# Binder replacements against a Pseudomonas GFA family protein

Target, a GFA family protein from Pseudomonas: MDTAPLGPRHGHCLCGAVRFRATPLSRAMSVCHCSLCRRWAGGVGMAVACDPALQLDDDSALGVYRSSEWGERVFCRACGSSLFWRARDGSALMVSAQAFDDSSVFELTLEIFVDDQPCNYAFAQSTRRLTAAQTLATFATRDQQTP

Starting minibinder: GSLFNKNKAAVATAIAIAKKYSKEELKKAYKELSKMSEKEFKKFLSDNFGVDENDDEEILEFIEILIMGMMALQ

Computed backbone of the complex, before any changes:
């Protein structure tokens, strides 16, 4: 994987009412197979982790669903495009890869919650695959290790 | 550089979610991380999460997994 910074990249929702610039952390594109992410995307969402300093031309068309204490899901109220997941404290941002003007620069490298993946689809790419438990273990420090 | 410094807030928030920190505990965690040099931050990640502090690609992937997990934990 090329780790060189991509710099700010442009994107927009389906109808163009939301136009943004976001800076990917890398070329990596990821999928979460949990039911919440699948329901929100209406399929399988392809996500790119970005610098949380999201720039928008105009926020008047943004819809925001505060899905938890820590996270919110952001979409275009005009066309329904699912665009961003972000931490409510401003610390983290995931952008729909396919909302970028040229999404072909991204490579699918990571799938999480694979034990929640339905049997009716799969990706052809060789990826790092983590179950829900393996994903949560990433958060574990010495004092949070459990049997 | 500055790429890893910008990710300190995400790491602090991920720890806070996992450990169910109060707002005060999160502020303290972020303050401690923000004081670190890039080298100190990489060592912190190595010591607490087992990533190779000398492998920038592994560190970046780890941070991306944390942020993905934050999205999945809601």
């Amino acid at each position: 994987m090329d780790t060189a910074p991509l710099g700010p990249r442009h994107g927009h929702c389906l109808c163009g009412a939301v136009r943004f610039r976001a800076t990917p952390l890398s070329r990596a594109m990821s999928v979460c197979h949990c039911s919440l992410c699948r329901r929100w995307a209406g399929g399988v969402g392809m996500a790119v982790a970005c610098d949380p300093a999201l720039q928008l031309d105009d926020d008047s068309a943004l819809g925001v669903y505060r899905s938890s204490e820590w996270g919110e899901r952001v979409f275009c109220r005009a066309c329904g495009s699912s665009l961003f997941w972000r931490a409510r404290d401003g610390s983290a941002l995931m952008v729909s890869a396919q909302a970028f003007d040229d999404s072909s620069v991204f490579e699918l490298t990571l799938e999480i919650f694979v034990d929640d993946q339905p049997c009716n689809y799969a990706f052809a790419q060789s990826t790092r695959r983590l179950t829900a438990a393996q994903t949560l273990a990433t958060f574990a420090t010495r004092d949070q290790q459990t049997p | 550089g500055s790429l890893f410094n910008k990710n300190k807030a995400a790491v602090a928030t991920a720890i806070a979610i996992a450990k169910k920190y109060s707002k005060e505990e999160l502020k303290k965690a972020y303050k401690e991380l923000s004081k670190m040099s890039e080298k100190e931050f990489k060592k912190f990640l190595s010591d607490n999460f087992g990533v190779d502090e000398n492998d920038d690609e592994e560190i970046l992937e780890f941070i991306e997994i944390l942020i993905m997990g934050m999205m999945a934990l809601q």

Every structure and binding outcome here is a computational prediction, not a measurement.

## Step 1: Y to W at position 21

Binder Y21 sits in a loop without lasting target contact. With W there, the binder is expected to bind about as tightly as the reference, meaning the best design so far, here the starting one. The larger ring finds no steady partner either, so Y21 stays.

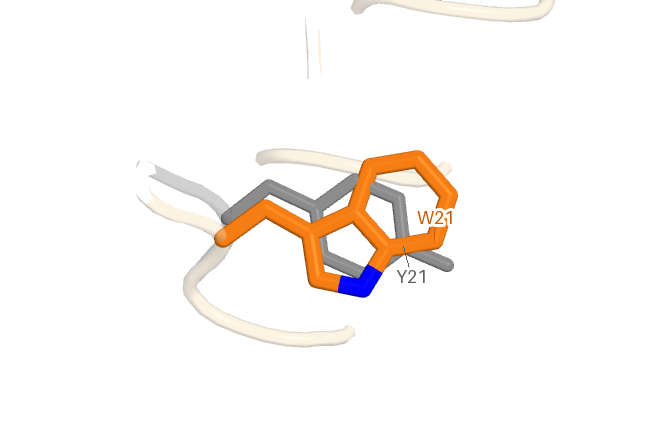
Y to W at position 21, with no target residue near enough to draw; close-ups show old side chains gray, new ones orange and target residues blue. The close-ups each come from a single predicted structure, whose polar contacts are dashed; the text follows the consensus of the predictions, so the two can differ.

## Step 2: F to L at position 62

F62, in binder helix 4, rests against target T138. The variant is expected to roughly equal the reference in binding and is set aside. Leucine only grazes T138, suggesting that the ring's contact contributes little.

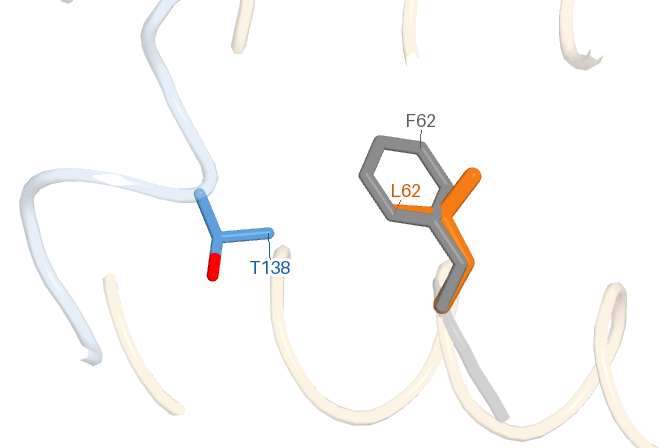
F to L at position 62, with target T138.

## Step 3: K to H at position 19, F to L at 49, E to N at 57

Binder K19 touches target Q144, F49 covers target F139, A140 and T141, and E57 meets target T3. These replacements may make the binder less potent at binding, so they are dropped. H19 hydrogen-bonds to the F139 backbone and N57 still meets T3, but L49 only skims its patch. Lost aromatic coverage is a plausible cause, though untested alone.

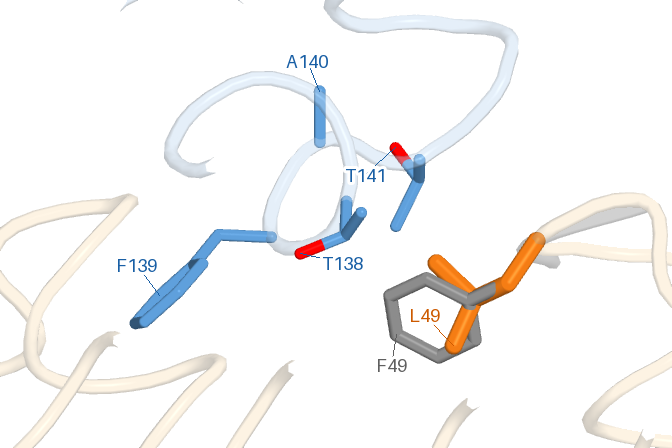
F to L at position 49, with target T138 through T141.

## Step 4: A to G at position 10, L to W at 60, F to H at 62

Binder A10 brushes target S91 and A92, L60 lies against target L25 and S26, and F62 against T138. The predicted effect is a large reduction in binding, and the reference stands. G10 and H62 hydrogen-bond to the backbones of S91 and T138, respectively, and W60 keeps leucine's partners. However, binder N7, E57 and I67 lose contacts, perhaps because tryptophan's bulk or glycine's flexibility shifts the helices.

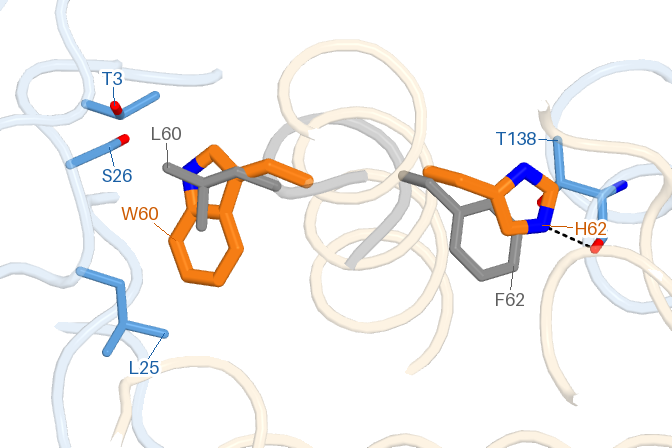
L to W at position 60 and F to H at 62, with target T3, L25, S26 and T138.

## Step 5: K to Y at position 6, A to E at 18, S to T at 37

Binder K6 forms a salt bridge with target D51, A18 touches target F139, and S37 has no steady partner. With these replacements, the binder is expected to bind about as tightly, and none is kept. Y6 leans on target D51 and P52, E18 still meets F139, and T37 stays unengaged. Gains and losses may cancel.

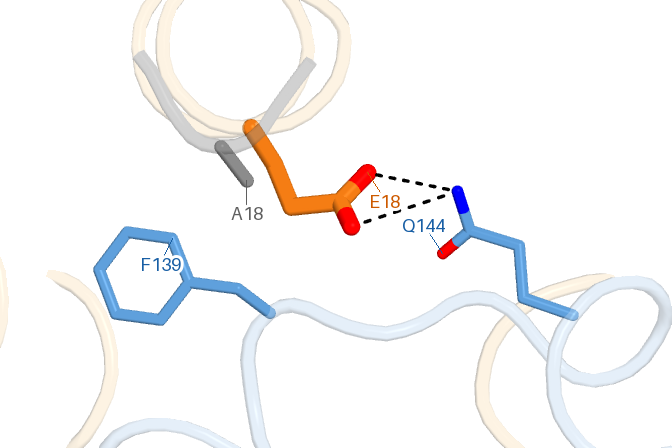
A to E at position 18, with target F139 and Q144.

## Step 6: A to G at position 18, L to K at 26, Y to Q at 30

Binder A18 touches target F139, while in helix 2, L26 meets target W70 and Y30 has no steady contact. The variant is expected to surpass the reference in binding and takes its place. K26 forms a salt bridge with target D89, and Q30 hydrogen-bonds to the same aspartate. G18 recedes from F139, which binder I17 now reaches. Polar partners for the acidic D89 probably help, although no replacement is isolated.

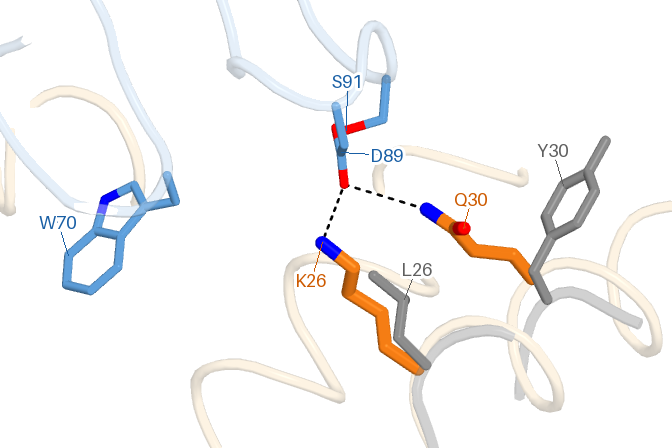
L to K at position 26 and Y to Q at 30, with target W70, D89 and S91.

## Step 7: E to D at position 57

Binder E57, in helix 4, touches target T3. Shortening it may leave binding potency about the same, and E57 stays. Both D57 and binder L60 lose touch with T3, so the target's N-terminal tail seems to matter little.

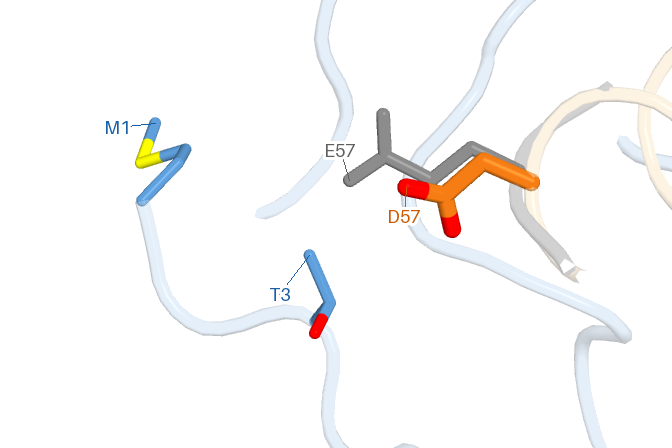
E to D at position 57, with target M1 and T3.

## Step 8: N to D at position 48, E to P at 57, M to Y at 71

Binder N48 makes a backbone hydrogen bond with target R142, and E57 touches T3. M71 nestles among target C37, W85 and M94, with a backbone hydrogen bond to R73. The predicted effect is reduced binding, so the set is discarded. D48 keeps its bond, P57 scarcely reaches T3, and Y71 adds target G45 and A47 to methionine's partners. The rigid ring may crowd this pocket, or proline may disturb helix 4.

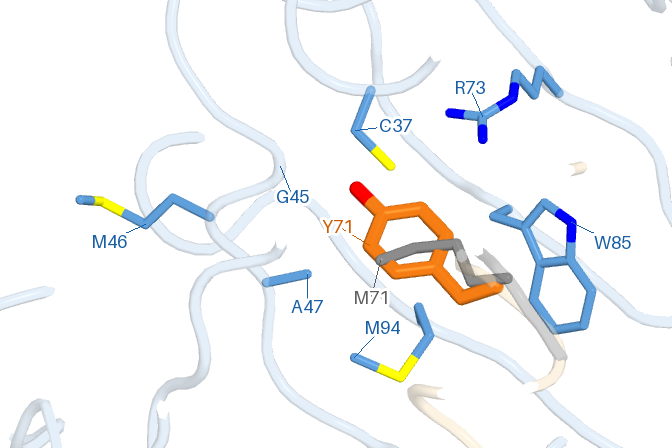
M to Y at position 71, with target C37, G45, A47, R73, W85 and M94.

## Step 9: T to V at position 13, I to V at 65, L to A at 66

Binder T13 hydrogen-bonds to target D89 and S91. I65 contacts target L110, L130 and T138, and L66 contacts T138 and F139. With these replacements, the binder is expected to bind far less tightly, and the reference holds. V13, lacking a hydroxyl, loses those bonds and touches target W70. V65 keeps its partners, while A66 retains only F139. Lost hydrogen bonds and thinner hydrophobic packing probably add up.

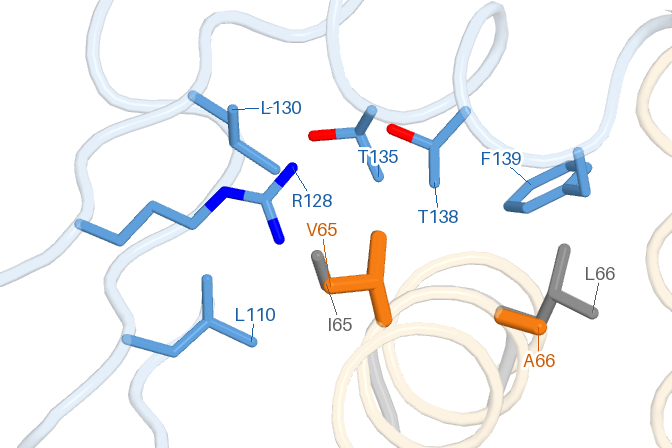
I to V at position 65 and L to A at 66, with target L110, L130, T138 and F139.

## Step 10: L to Q at position 73

L73, near the binder's C-terminus, lies against target L136 and F139. The variant is expected to roughly match the reference in binding and is not kept. Q73 turns toward target C34 and F113, suggesting that this end has room to rearrange around a polar residue.

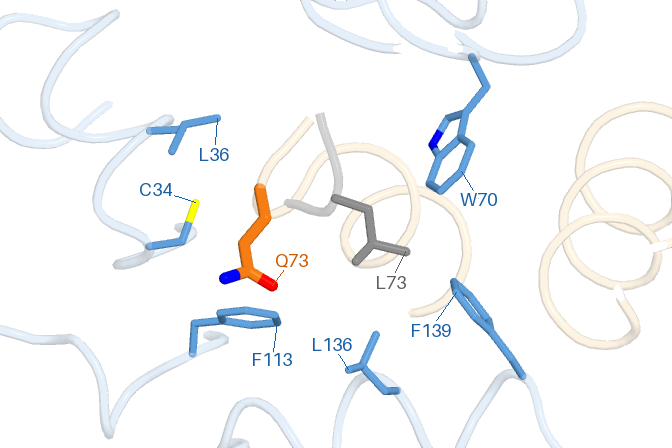
L to Q at position 73, with target C34, F113, L136 and F139.

## Step 11: N to S at position 7, E to K at 32, I to M at 67

Binder N7 touches target L25, E32 has no steady partner, and I67 meets target A92 and M94. These replacements may make the binder more potent at binding, and all enter the reference. S7 eases away from L25 and K32 remains unengaged. M67 spans target L25, A49 and M94, while binder A10 settles against A92 and forms a backbone hydrogen bond with S91. Flexible, unbranched methionine may fit this hydrophobic surface better, though its share cannot be separated.

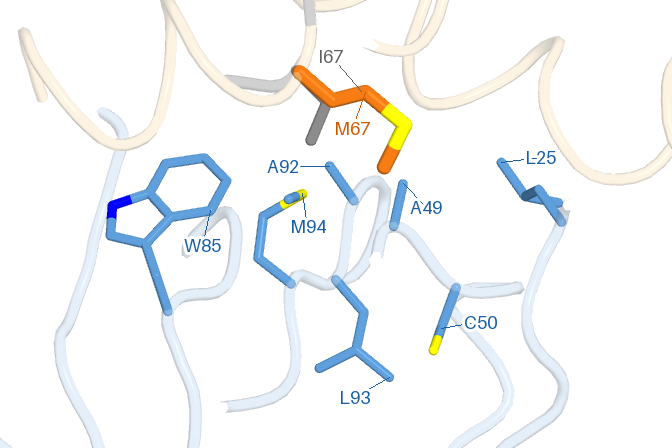
I to M at position 67, with target L25, A49, A92 and M94.

## Step 12: K to Y at position 6

Binder K6, in helix 1, still forms its salt bridge with target D51. Tyrosine alone is predicted to reduce binding, so K6 stays. Y6 touches L25 and D51 but cannot pair charges, and binder A10 loses A92. The salt bridge probably helps here; in step 5, the other replacements or the earlier background may have masked its loss.

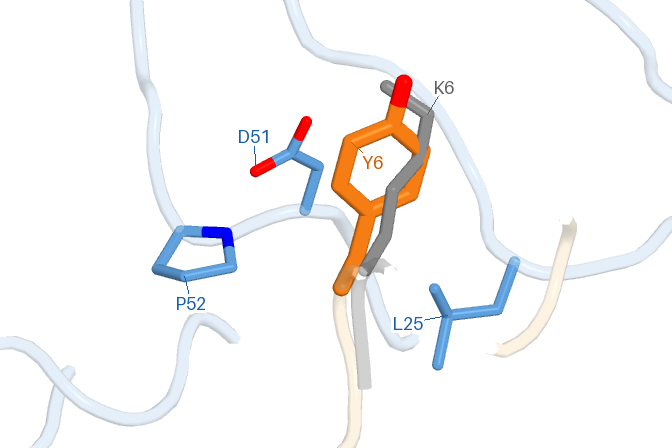
K to Y at position 6, with target L25, D51 and P52.

## Step 13: I to V at position 65

Binder I65 sits against target L110, L130 and T138. With valine as the sole replacement, the binder is expected to bind less tightly, and I65 remains. The partners are unchanged, but a side chain one carbon smaller presumably fills the space less well. This may explain part of step 9's predicted drop.

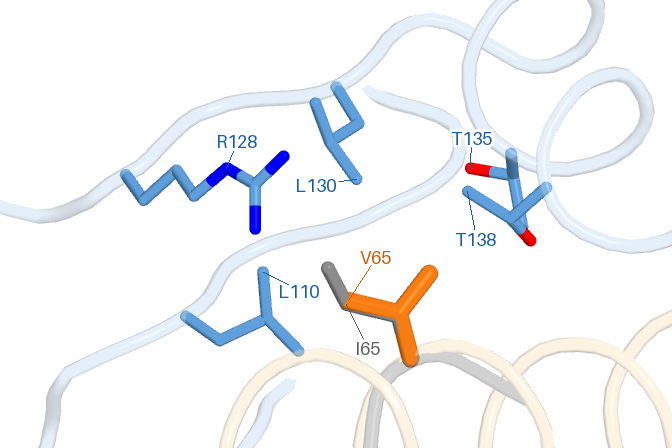
I to V at position 65, with target L110, L130 and T138.

## Step 14: E to S at position 64

Binder E64 hydrogen-bonds to target S26. The variant is expected to bind on a par with the reference, which is retained. S64 loses that bond and only brushes target S30 and L110. The bond appears dispensable, perhaps because water can substitute.

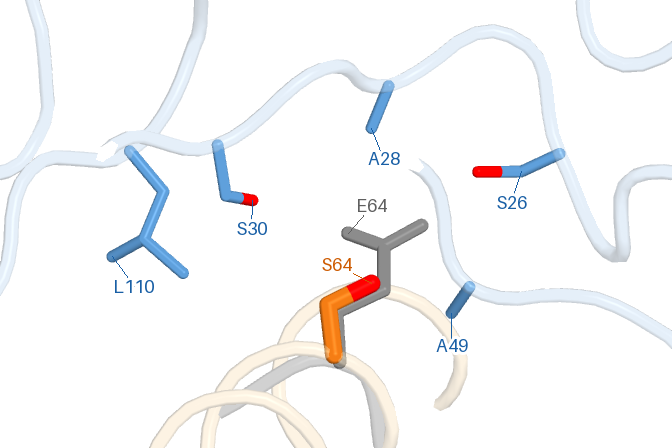
E to S at position 64, with target S26, S30 and L110.

## Step 15: L to P at position 3

L3, at the start of binder helix 1, rests on target L25. Proline may make the binder more potent at binding, and the variant becomes the reference. P3 keeps L25, and distant binder Q74 gains target W85, as it also did in steps 12 and 13. The contacts therefore explain little. Proline often suits a helix's first turn and may steady this one.

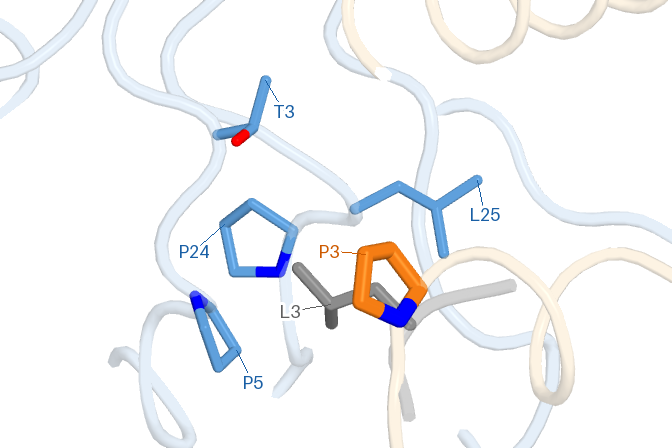
L to P at position 3, with target T3, P5, P24 and L25.

## Step 16: P to L at position 3, I to V at 17, F to Y at 49

Binder P3 touches target L25, I17 touches W70, and F49 covers A140 and T141. The predicted effect is weaker binding, so none carries forward. Each position keeps its partners and V17 adds target F139, but binder T13 and A16 lose W70. Undoing the proline could account for the decline by itself, leaving the other replacements hard to judge.

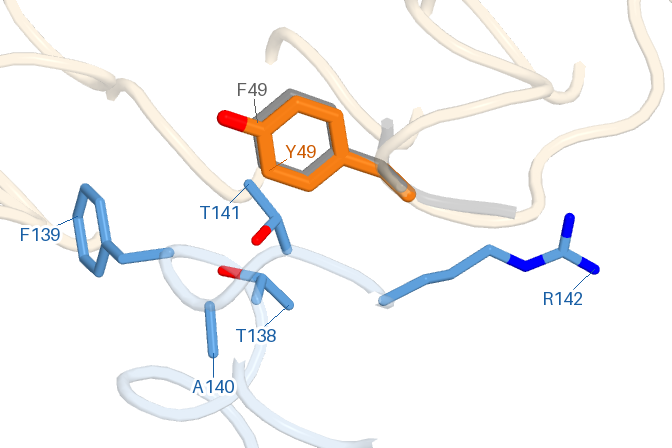
F to Y at position 49, with target A140, T141 and R142.

## Step 17: N to Y at position 48, F to D at 49, L to F at 66

Binder N48 makes its backbone bond with target R142, F49 covers A140 and T141, and L66 meets T138 and F139. With these replacements, the binder is expected to bind much less tightly, and they are rejected. Y48 loses the bond, D49 trades its packing for a salt bridge with R142, and F66 keeps leucine's partners. The charge pair may not repay those losses, or F66 may be too bulky.

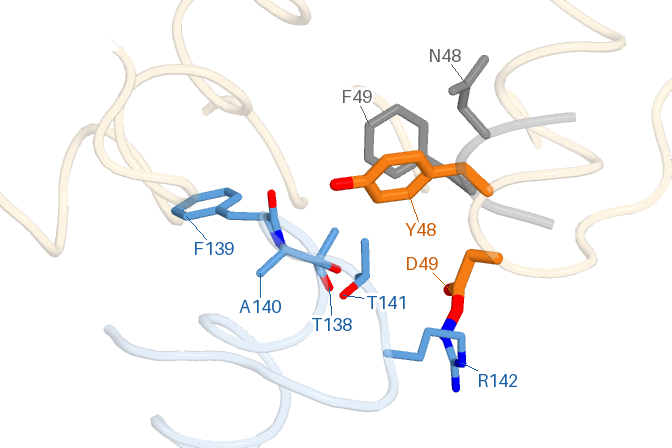
N to Y at position 48 and F to D at 49, with target T138 through R142.

## The final design and what the predictions favor

The best design comes from step 15: GSPFNKSKAAVATAIAIGKKYSKEEKKKAQKKLSKMSEKEFKKFLSDNFGVDENDDEEILEFIEILMMGMMALQ

It carries P3, S7, G18, K26, Q30, K32 and M67. Its interface is confidently modelled, and its predicted binding is far better than the starting design's.

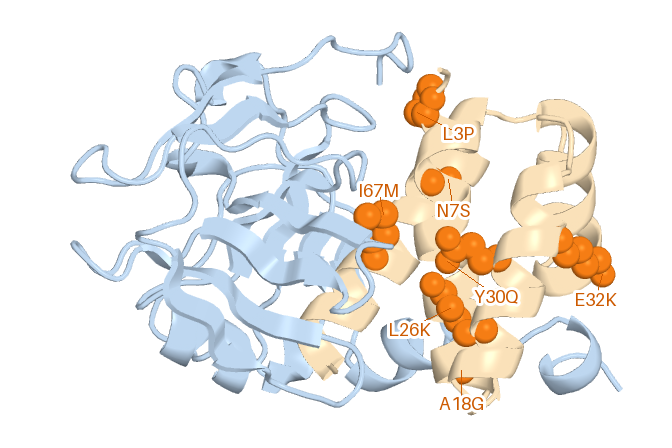
The final complex, with the target pale blue, the binder pale orange and changed side chains as orange spheres.

The predictions favor a hydrophobic helix 4. Binder I65 fills the space by target L110 and L130 better than valine, and L66 meets T138 and F139. Methionines at binder positions 67, 68, 70 and 71 cover the surface around target W85 and M94, though 68 and 70 were never varied.

Around that core, they favor lysine at binder position 6 for target D51, and proline at 3. With less certainty, since these changed only in groups, they favor binder K26 for target D89, T13 for S91, and N48 and F49 along the target's 140–142 stretch.

Binder positions 21, 57, 62, 64 and 73 each tolerate the single replacement tried. Avoid shrinking binder I65, and be wary of shrinking 49 or 66 or adding bulky rings at 60, 66 or 71, all of which occur only in variants predicted to bind more weakly.